The target is an OmpA-like domain-containing protein from Rhodospirillales.

Target sequence: MRRRTLFAAAPILLAAACTSAPPPLPPIAVFFTADSATLEPEALEVVAGAAQRAKATTGPVLVLGFAGPAGGVAYNVALSEARAQQVSDQLVRNGVARERIRIIPRGPVPFESIATESRRVEIRIDG

Starting binder sequence: MRREMRTLKELDEDLKEADRIYRRARRRGEMSDEDARRFARLMKRADKNVNYLLRALRRMKKERDFDILKQILAAVAKDSELGGDYYREILKV

Backbone model:
């Protein structure tokens, strides 16, 4: 004769209800042509919009620079820094206090479809 | 936006290949029947892909996606040797 033993175990659920901060806004992406840190007219418009958003806040403004994977790492780190510097200078021209801006060069990154995807700066404004 | 970036990749590749055929024809003073058919196919697909990207730009509801696609199209246009004026004229429509 096989005995069946049923175990019912009630789970003890310890729920810590934490109110989370509002989710951060997605980064503002600014794109460049090959081997350039020049802000083209379409990119200038986006940086101007980012500056208006940053002026409505008081926290740090992070400016992350990127470059494509083709070529030397040192070259692409320098290019990523130059792009971030150009965006940062433009944010200041558009009225963002320089003391709020932190430049973060990230160097070369992969892209999925087209190399232009990696030729960018990300502006992060948390509010 | 993955589809738009894949479409843009195909467009850029097709225009580069069409440019190679065009330059070969100019050097020779004529275009072979094979090259003429290939050029026509490439340009037909290029027109289809430009129209898709224009519709995609018009239908983008999020400002972020519109700003990304617009900037990337303009950057590819400026980087393109043959396609620069082609991209800019078509994108004005």
């Amino acid at each position: 004769m096989r005995r069946r033993t049923l175990f019912a175990a009630a789970p003890i659920l310890l729920a810590a209800a934490c109110t989370s901060a509002p989710p951060p806004l997605p980064p503002i992406a600014v794109f460049f042509t090959a081997d350039s840190a020049t802000l083209e007219p379409e990119a200038l418009e986006v940086v101007a919009g980012a500056a208006q958003r940053a002026k409505a806040t008081t926290g740090p403004v992070l400016v992350l620079g990127f470059a494509g994977p083709a070529g030397g790492v040192a070259y692409n780190v320098a290019l990523s820094e130059a792009r971030a510097q150009q965006v940062s200078d433009q944010l200041v021209r558009n009225g963002v206090a320089r003391e709020r801006i932190r430049i973060i060069p990230r160097g070369p990154v992969p892209f999925e479809s087209i190399a232009t995807e990696s030729r960018r700066v990300e502006i992060r404004i948390d509010g | 936006m993955r589809r738009e970036m894949r479409t843009l990749k195909e467009l850029d590749e097709d225009l580069k290949e069409a440019d190679r055929i065009y330059r070969r024809a100019r050097r020779r003073g004529e275009m072979s029947d094979e090259d003429a058919r290939r050029f026509a196919r490439l340009m037909k697909r290029a027109d289809k892909n430009v129209n898709y990207l224009l519709r995609a730009l018009r239908r983008m509801k999020k400002e972020r996606d519109f700003d990304i696609l617009k900037q990337i199209l303009a950057a590819v246009a400026k980087d393109s040797e043959l396609g620069g004026d082609y991209y800019r004229e078509i994108l004005k429509v």

All structures and changes in binding described here are computational predictions, not experimental observations.

The first step is D67E/D79Y, and computed binding goes down sharply. Both edits are in the binder's helix 3, where D67 rests against target V46, while D79 touches target T33 and A34, hydrogen-bonds to the A34 backbone and forms a salt bridge with R119. The variant cannot be placed reliably. Tyrosine lacks the charge for that bridge, which makes it the likelier culprit, though the edits are not separated.

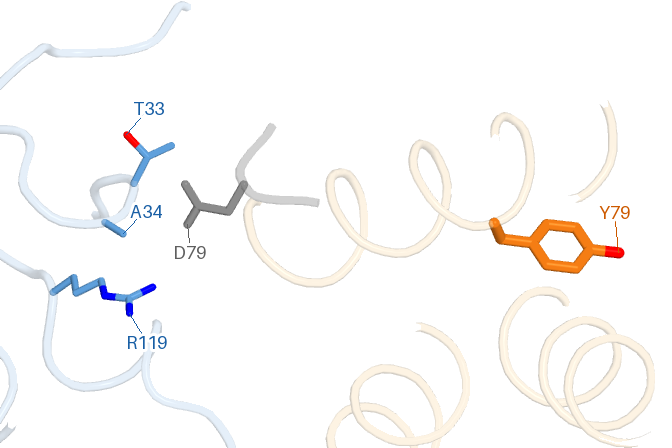
D79Y laid onto the earlier pose near target T33, A34 and R119, with the old side chain gray, the new one orange and target residues blue. These views use one predicted model apiece and draw its polar contacts as dashes; the text counts only contacts that most of the models share.

R64F/K78M brings a large predicted loss. In helix 3, R64 lies against target P26 and hydrogen-bonds to the P27 backbone, and K78 contacts target T33 and pairs with E40. The hydrophobic replacements can make neither polar interaction and only graze the surface. Binder L8 and K9 also lose their contacts with target I114 and S113.

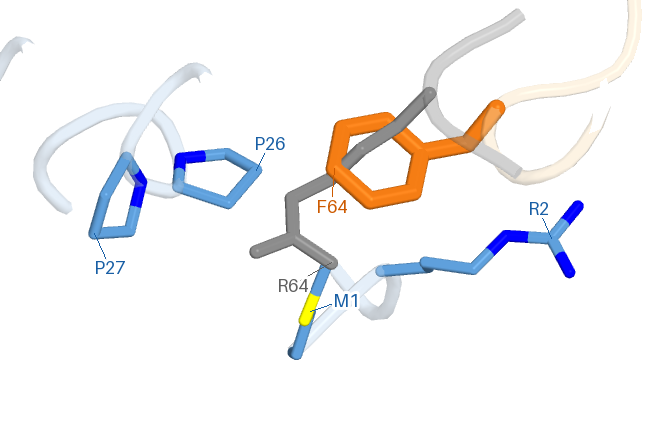
R64F with target M1, R2, P26 and P27.

With L8R/A74K, predicted affinity is much lower. The edits put long, charged side chains where L8, in helix 1, meets target I114 and A74, in helix 3, meets target E42. A lysine beside a glutamate looks attractive, but no dependable pose emerges, so I cannot say which edit is responsible.

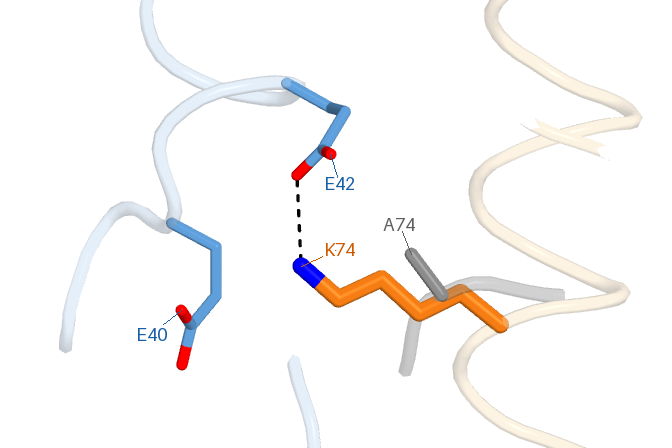
A74K with target E40 and E42.

R6S/R64K is predicted to be damaging. Binder position 6 only brushes target S113 with either side chain. K64 keeps the positive charge but loses the hydrogen bond to target P27 and most of the contact with P26. This suggests that arginine's reach and guanidinium group matter more here than charge alone.

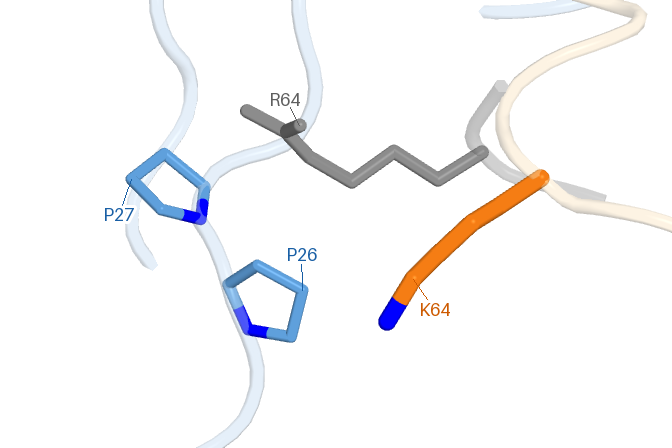
R64K with target P26 and P27.

Next comes Q71F/I72L, which scores far below the starting design in the model. Q71 sits mid-interface on helix 3, hydrogen-bonding to the backbone of target strand residues A29 and F31 and touching V30, F31, E42, A43 and V46. Its neighbor I72 lies against target F31 and T116. The variant has no trustworthy pose; phenylalanine cannot supply the amide's hydrogen bonds, and leucine's different branching may also matter.

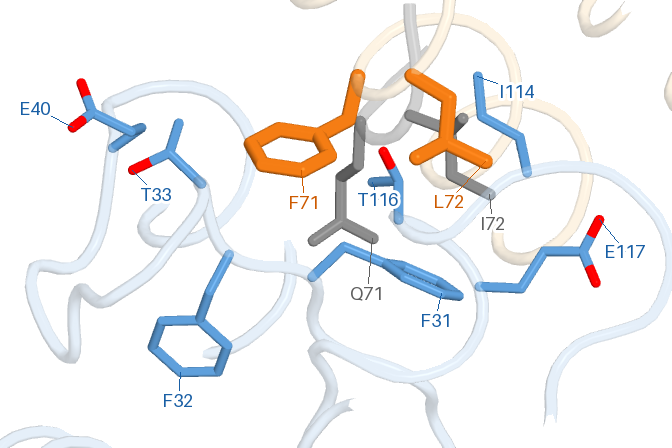
Q71F/I72L laid onto the earlier pose, with target F31, F32, T33, E40, I114, T116 and E117.

K9R/L91I gives a predicted gain. R9, in helix 1, contacts target S113 just as the lysine did, and position 91, in helix 4, has no persistent target contact before or after. Elsewhere, binder K78 adds a salt bridge to target E42 while letting go of T33, and binder L8 loosens from target I114. The new bridge may help, but neither edit can be credited individually. Both are carried forward, and this variant becomes the template for further edits.

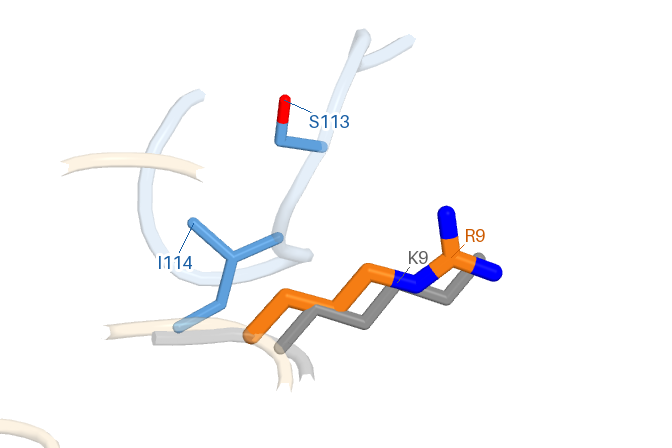
K9R with target S113 and I114.

After R9Y/R64E, computed binding goes down. Y9 only skims target S113 and I114, and E64, which cannot donate arginine's hydrogen bond to the target P27 backbone, loses steady contact altogether. A salt bridge appears between binder E63 and target R53, apparently without making up the difference.

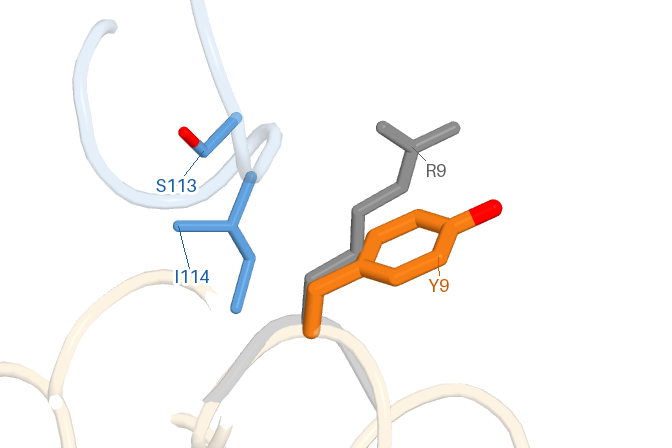
R9Y with target S113 and I114.

A75G/K78E is predicted to be severely damaging. In the template, A75 sits in helix 3, lightly touching target F32, T33 and T116, and K78 bridges target E40 and E42. The model finds no convincing placement for the variant. A glutamate facing those acids should be repelled, and glycine may weaken the helix as well.

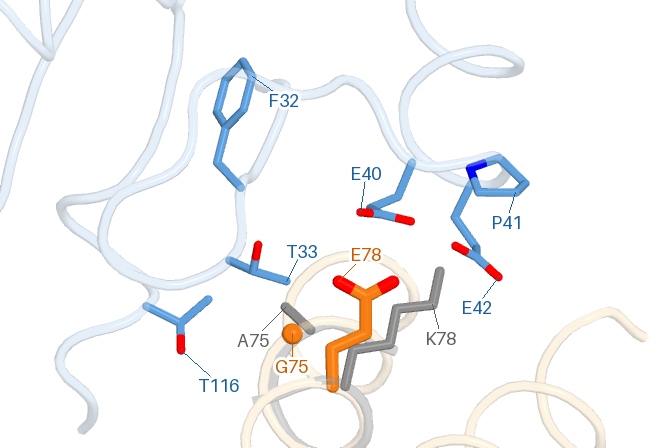
A75G/K78E laid onto the earlier pose, with target F32, T33, E40, P41, E42 and T116.

For K62P, predicted affinity is lower. Neither residue at this binder loop position holds a contact with the target, and binder I72 actually gains one with target I114. The contacts do not explain the loss; proline may constrain the loop leading into helix 3.

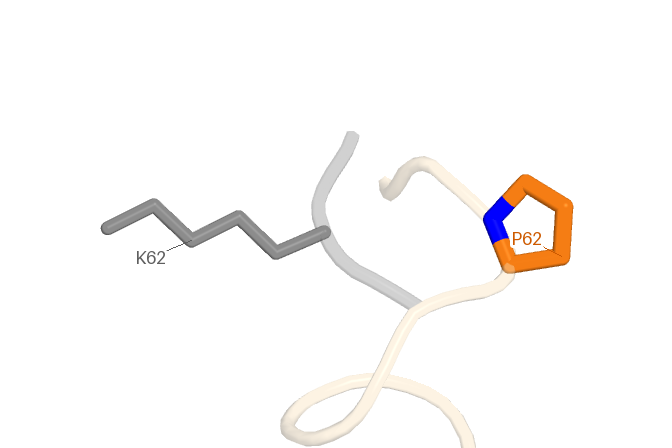
K62P with the old binder laid onto the new pose and no target residue close enough to draw.

The small edit A75S produces a large predicted loss. Where alanine made only light contact, serine hydrogen-bonds to the target F32 backbone. Binder E63 and I72 also pick up target R53 and I114, respectively, while binder Q71 loses target A43. The added contacts do not account for the outcome. Perhaps the hydroxyl is costly to bury, or serine, like glycine, supports the helix less well than alanine.

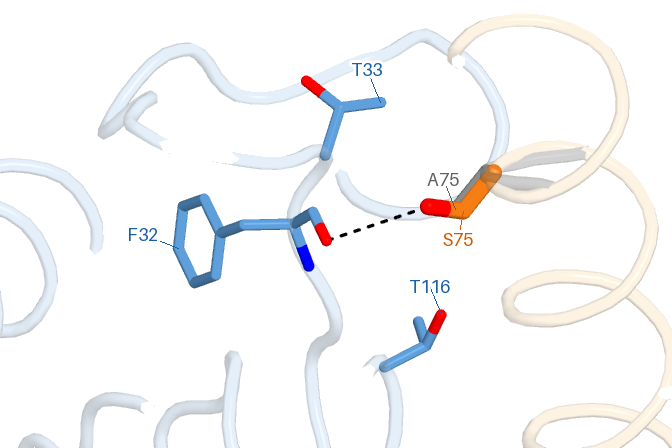
A75S with target F32, T33 and T116.

D79S scores far below the template in the prediction. It removes the carboxylate that pairs with target R119, from a residue that also holds the A34 backbone, and the binder no longer settles into a reliable pose. Since both small serine and bulky tyrosine accompany steep predicted losses, the likely requirement is aspartate's charge and geometry.

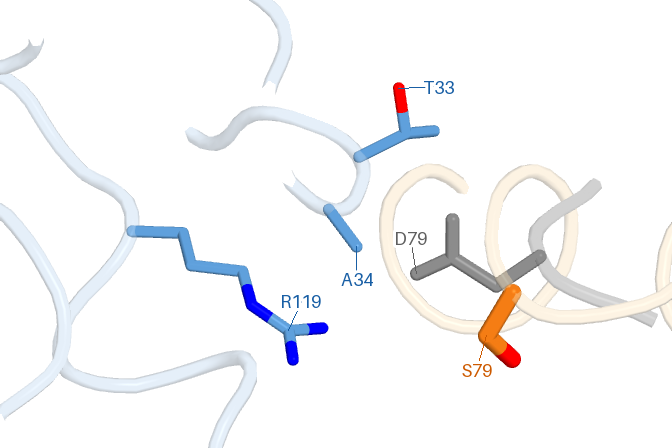
D79S laid onto the earlier pose, with target T33, A34 and R119.

K78R is predicted to be advantageous. Arginine keeps the salt bridge to target E40, gives up the one to E42 and restores contact with T33. Its broad, flat guanidinium group may be better than lysine's amine at pairing with the acid while covering the neighboring threonine. The template now carries K9R/K78R/L91I.

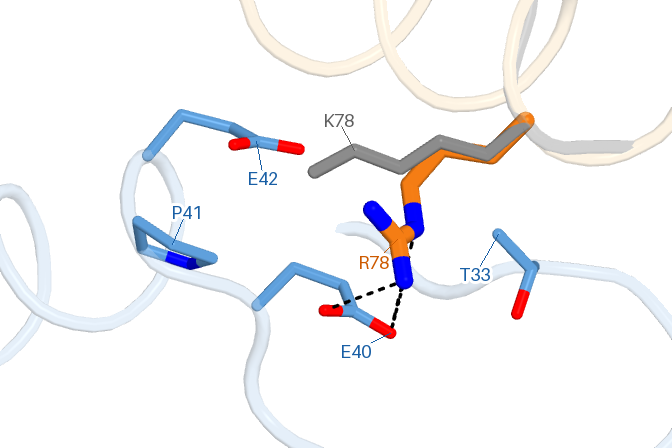
K78R with target T33, E40, P41 and E42.

R9Q/I68Y lowers computed binding. Locally little seems amiss: Q9 contacts target S113 and I114, Y68 in helix 3 lies against target F31 as isoleucine did, and binder M5 gains S113. However, binder D12 loses target I114, and binder R64 comes away from target P26 and P27. The bulkier tyrosine, one turn from R64, may displace it, though either edit could contribute.

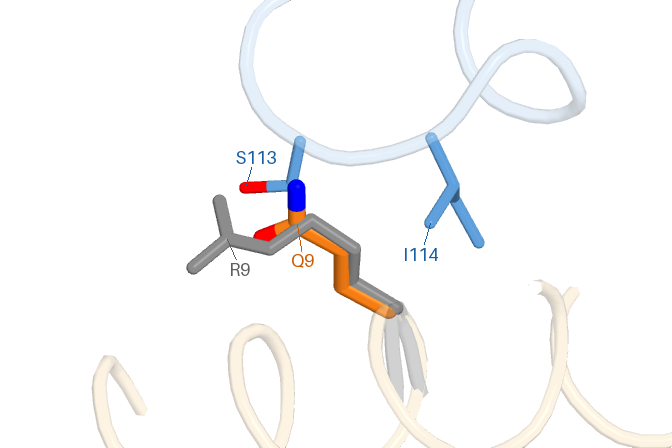
R9Q with target S113 and I114.

A predicted loss follows L8I/R64M. Binder position 8 stays at the fringe of target I114 with either residue, and binder R9 gains contact with I114. The clearer change is M64, which retains neither the contact with target P26 nor the hydrogen bond to P27. A long side chain without a donor seems insufficient here.

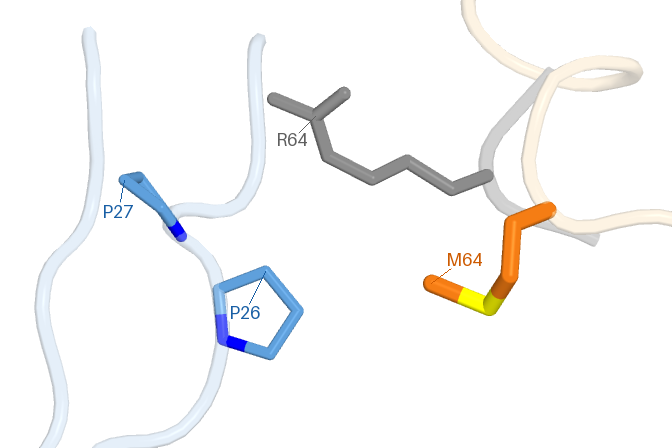
R64M with target P26 and P27.

With A74L/R78H, computed binding drops steeply. L74 still lies against target E42 and H78 against target T33, but the shorter, mostly neutral histidine loses E40 and its salt bridge. Binder A75 gains contact with target T33, while binder Q71 loses target V46. The missing bridge is a plausible cause, although leucine's bulk may also shift the helix.

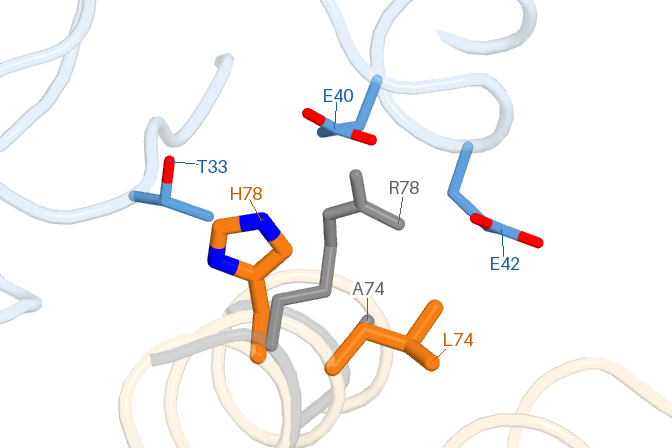
A74L/R78H with target T33, E40 and E42.

D67H is predicted to be tolerated, with binding essentially unchanged. Histidine rests against target V46 just as aspartate does, so this contact seems not to need a negative charge. The template keeps D67.

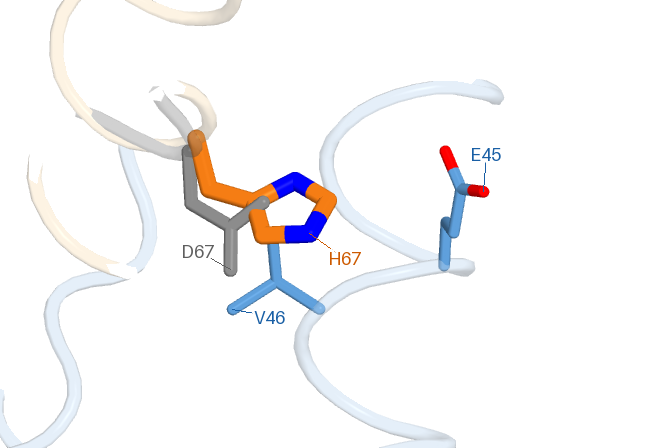
D67H with target E45 and V46.

Q71F on its own gives a much lower predicted affinity. The ring cannot reproduce glutamine's hydrogen bonds to the backbone of target A29 and F31, and no credible pose is found. This edit is therefore enough for a severe predicted loss without I72L. Despite the hydrophobic target residues nearby, the site appears to need a polar partner for the strand backbone.

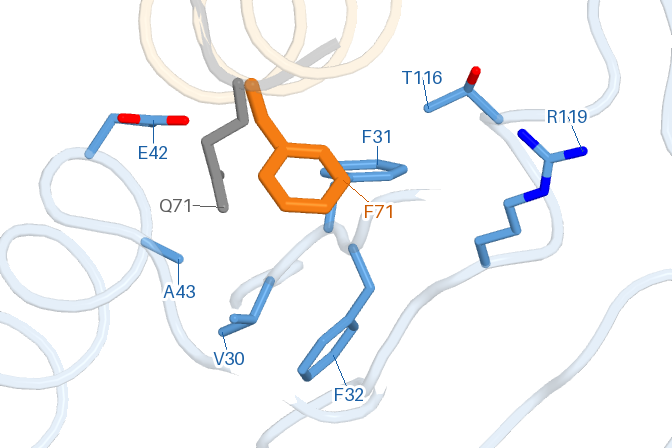
Q71F laid onto the earlier pose, with target V30, F31, F32, E42, A43, T116 and R119.

D67K scores below the template in the model. Lysine maintains the contact with target V46, so the contacts offer no explanation. Given that histidine is tolerated, the cost may come from lysine's flexibility or its full positive charge close to binder R64 and K70.

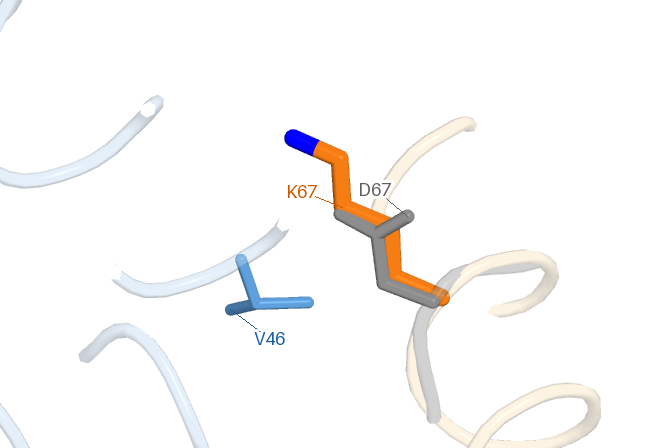
D67K with target V46.

The best design overall is the template carrying K9R/K78R/L91I. Its predicted binding is far above that of the starting design, and its interface is modelled with confidence.

Final binder sequence: MRREMRTLRELDEDLKEADRIYRRARRRGEMSDEDARRFARLMKRADKNVNYLLRALRRMKKERDFDILKQILAAVARDSELGGDYYREIIKV

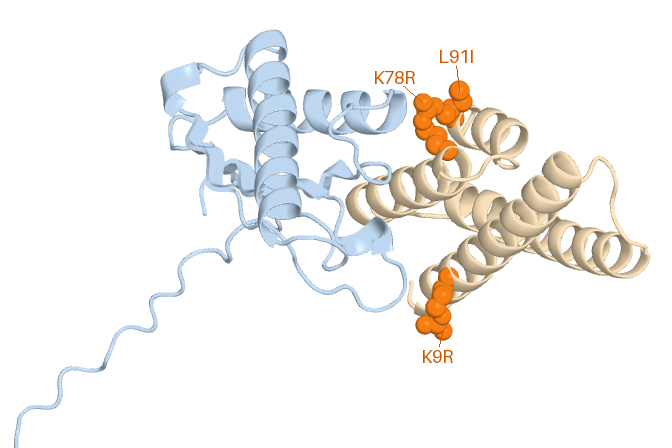
The whole final complex, with the target pale blue, the binder pale orange and side chains that differ from the start shown as orange spheres.

For this target, the predictions favor a helix that satisfies exposed backbone groups and meets nearby charges with their opposites. Binder helix 3 carries most of the interface. It wants glutamine at 71 for the backbone of target A29 and F31, aspartate at 79 for target A34 and R119, and a positive side chain at 78, preferably arginine, for target E40. Arginine also looks best at 64, against target P26 and P27, although every replacement there comes with another edit.

Between these anchors, the predictions favor keeping binder I68 and I72 against target F31, and alanine at 74 and 75, with the evidence clearest at 75. Position 67 accepts aspartate or histidine beside target V46. From helix 1, binder M5, R9 and D12 meet target E117, S113 and I114, respectively, and Y87 in helix 4 hydrogen-bonds to target E42, though their individual contributions are untested.

The changes to avoid, according to the model, are hydrophobic replacements of the polar anchors, loss of the charge at 78 or 79, serine at 75, lysine at 67 and proline at 62. An extra hydrogen bond or salt bridge does not by itself mean higher predicted affinity.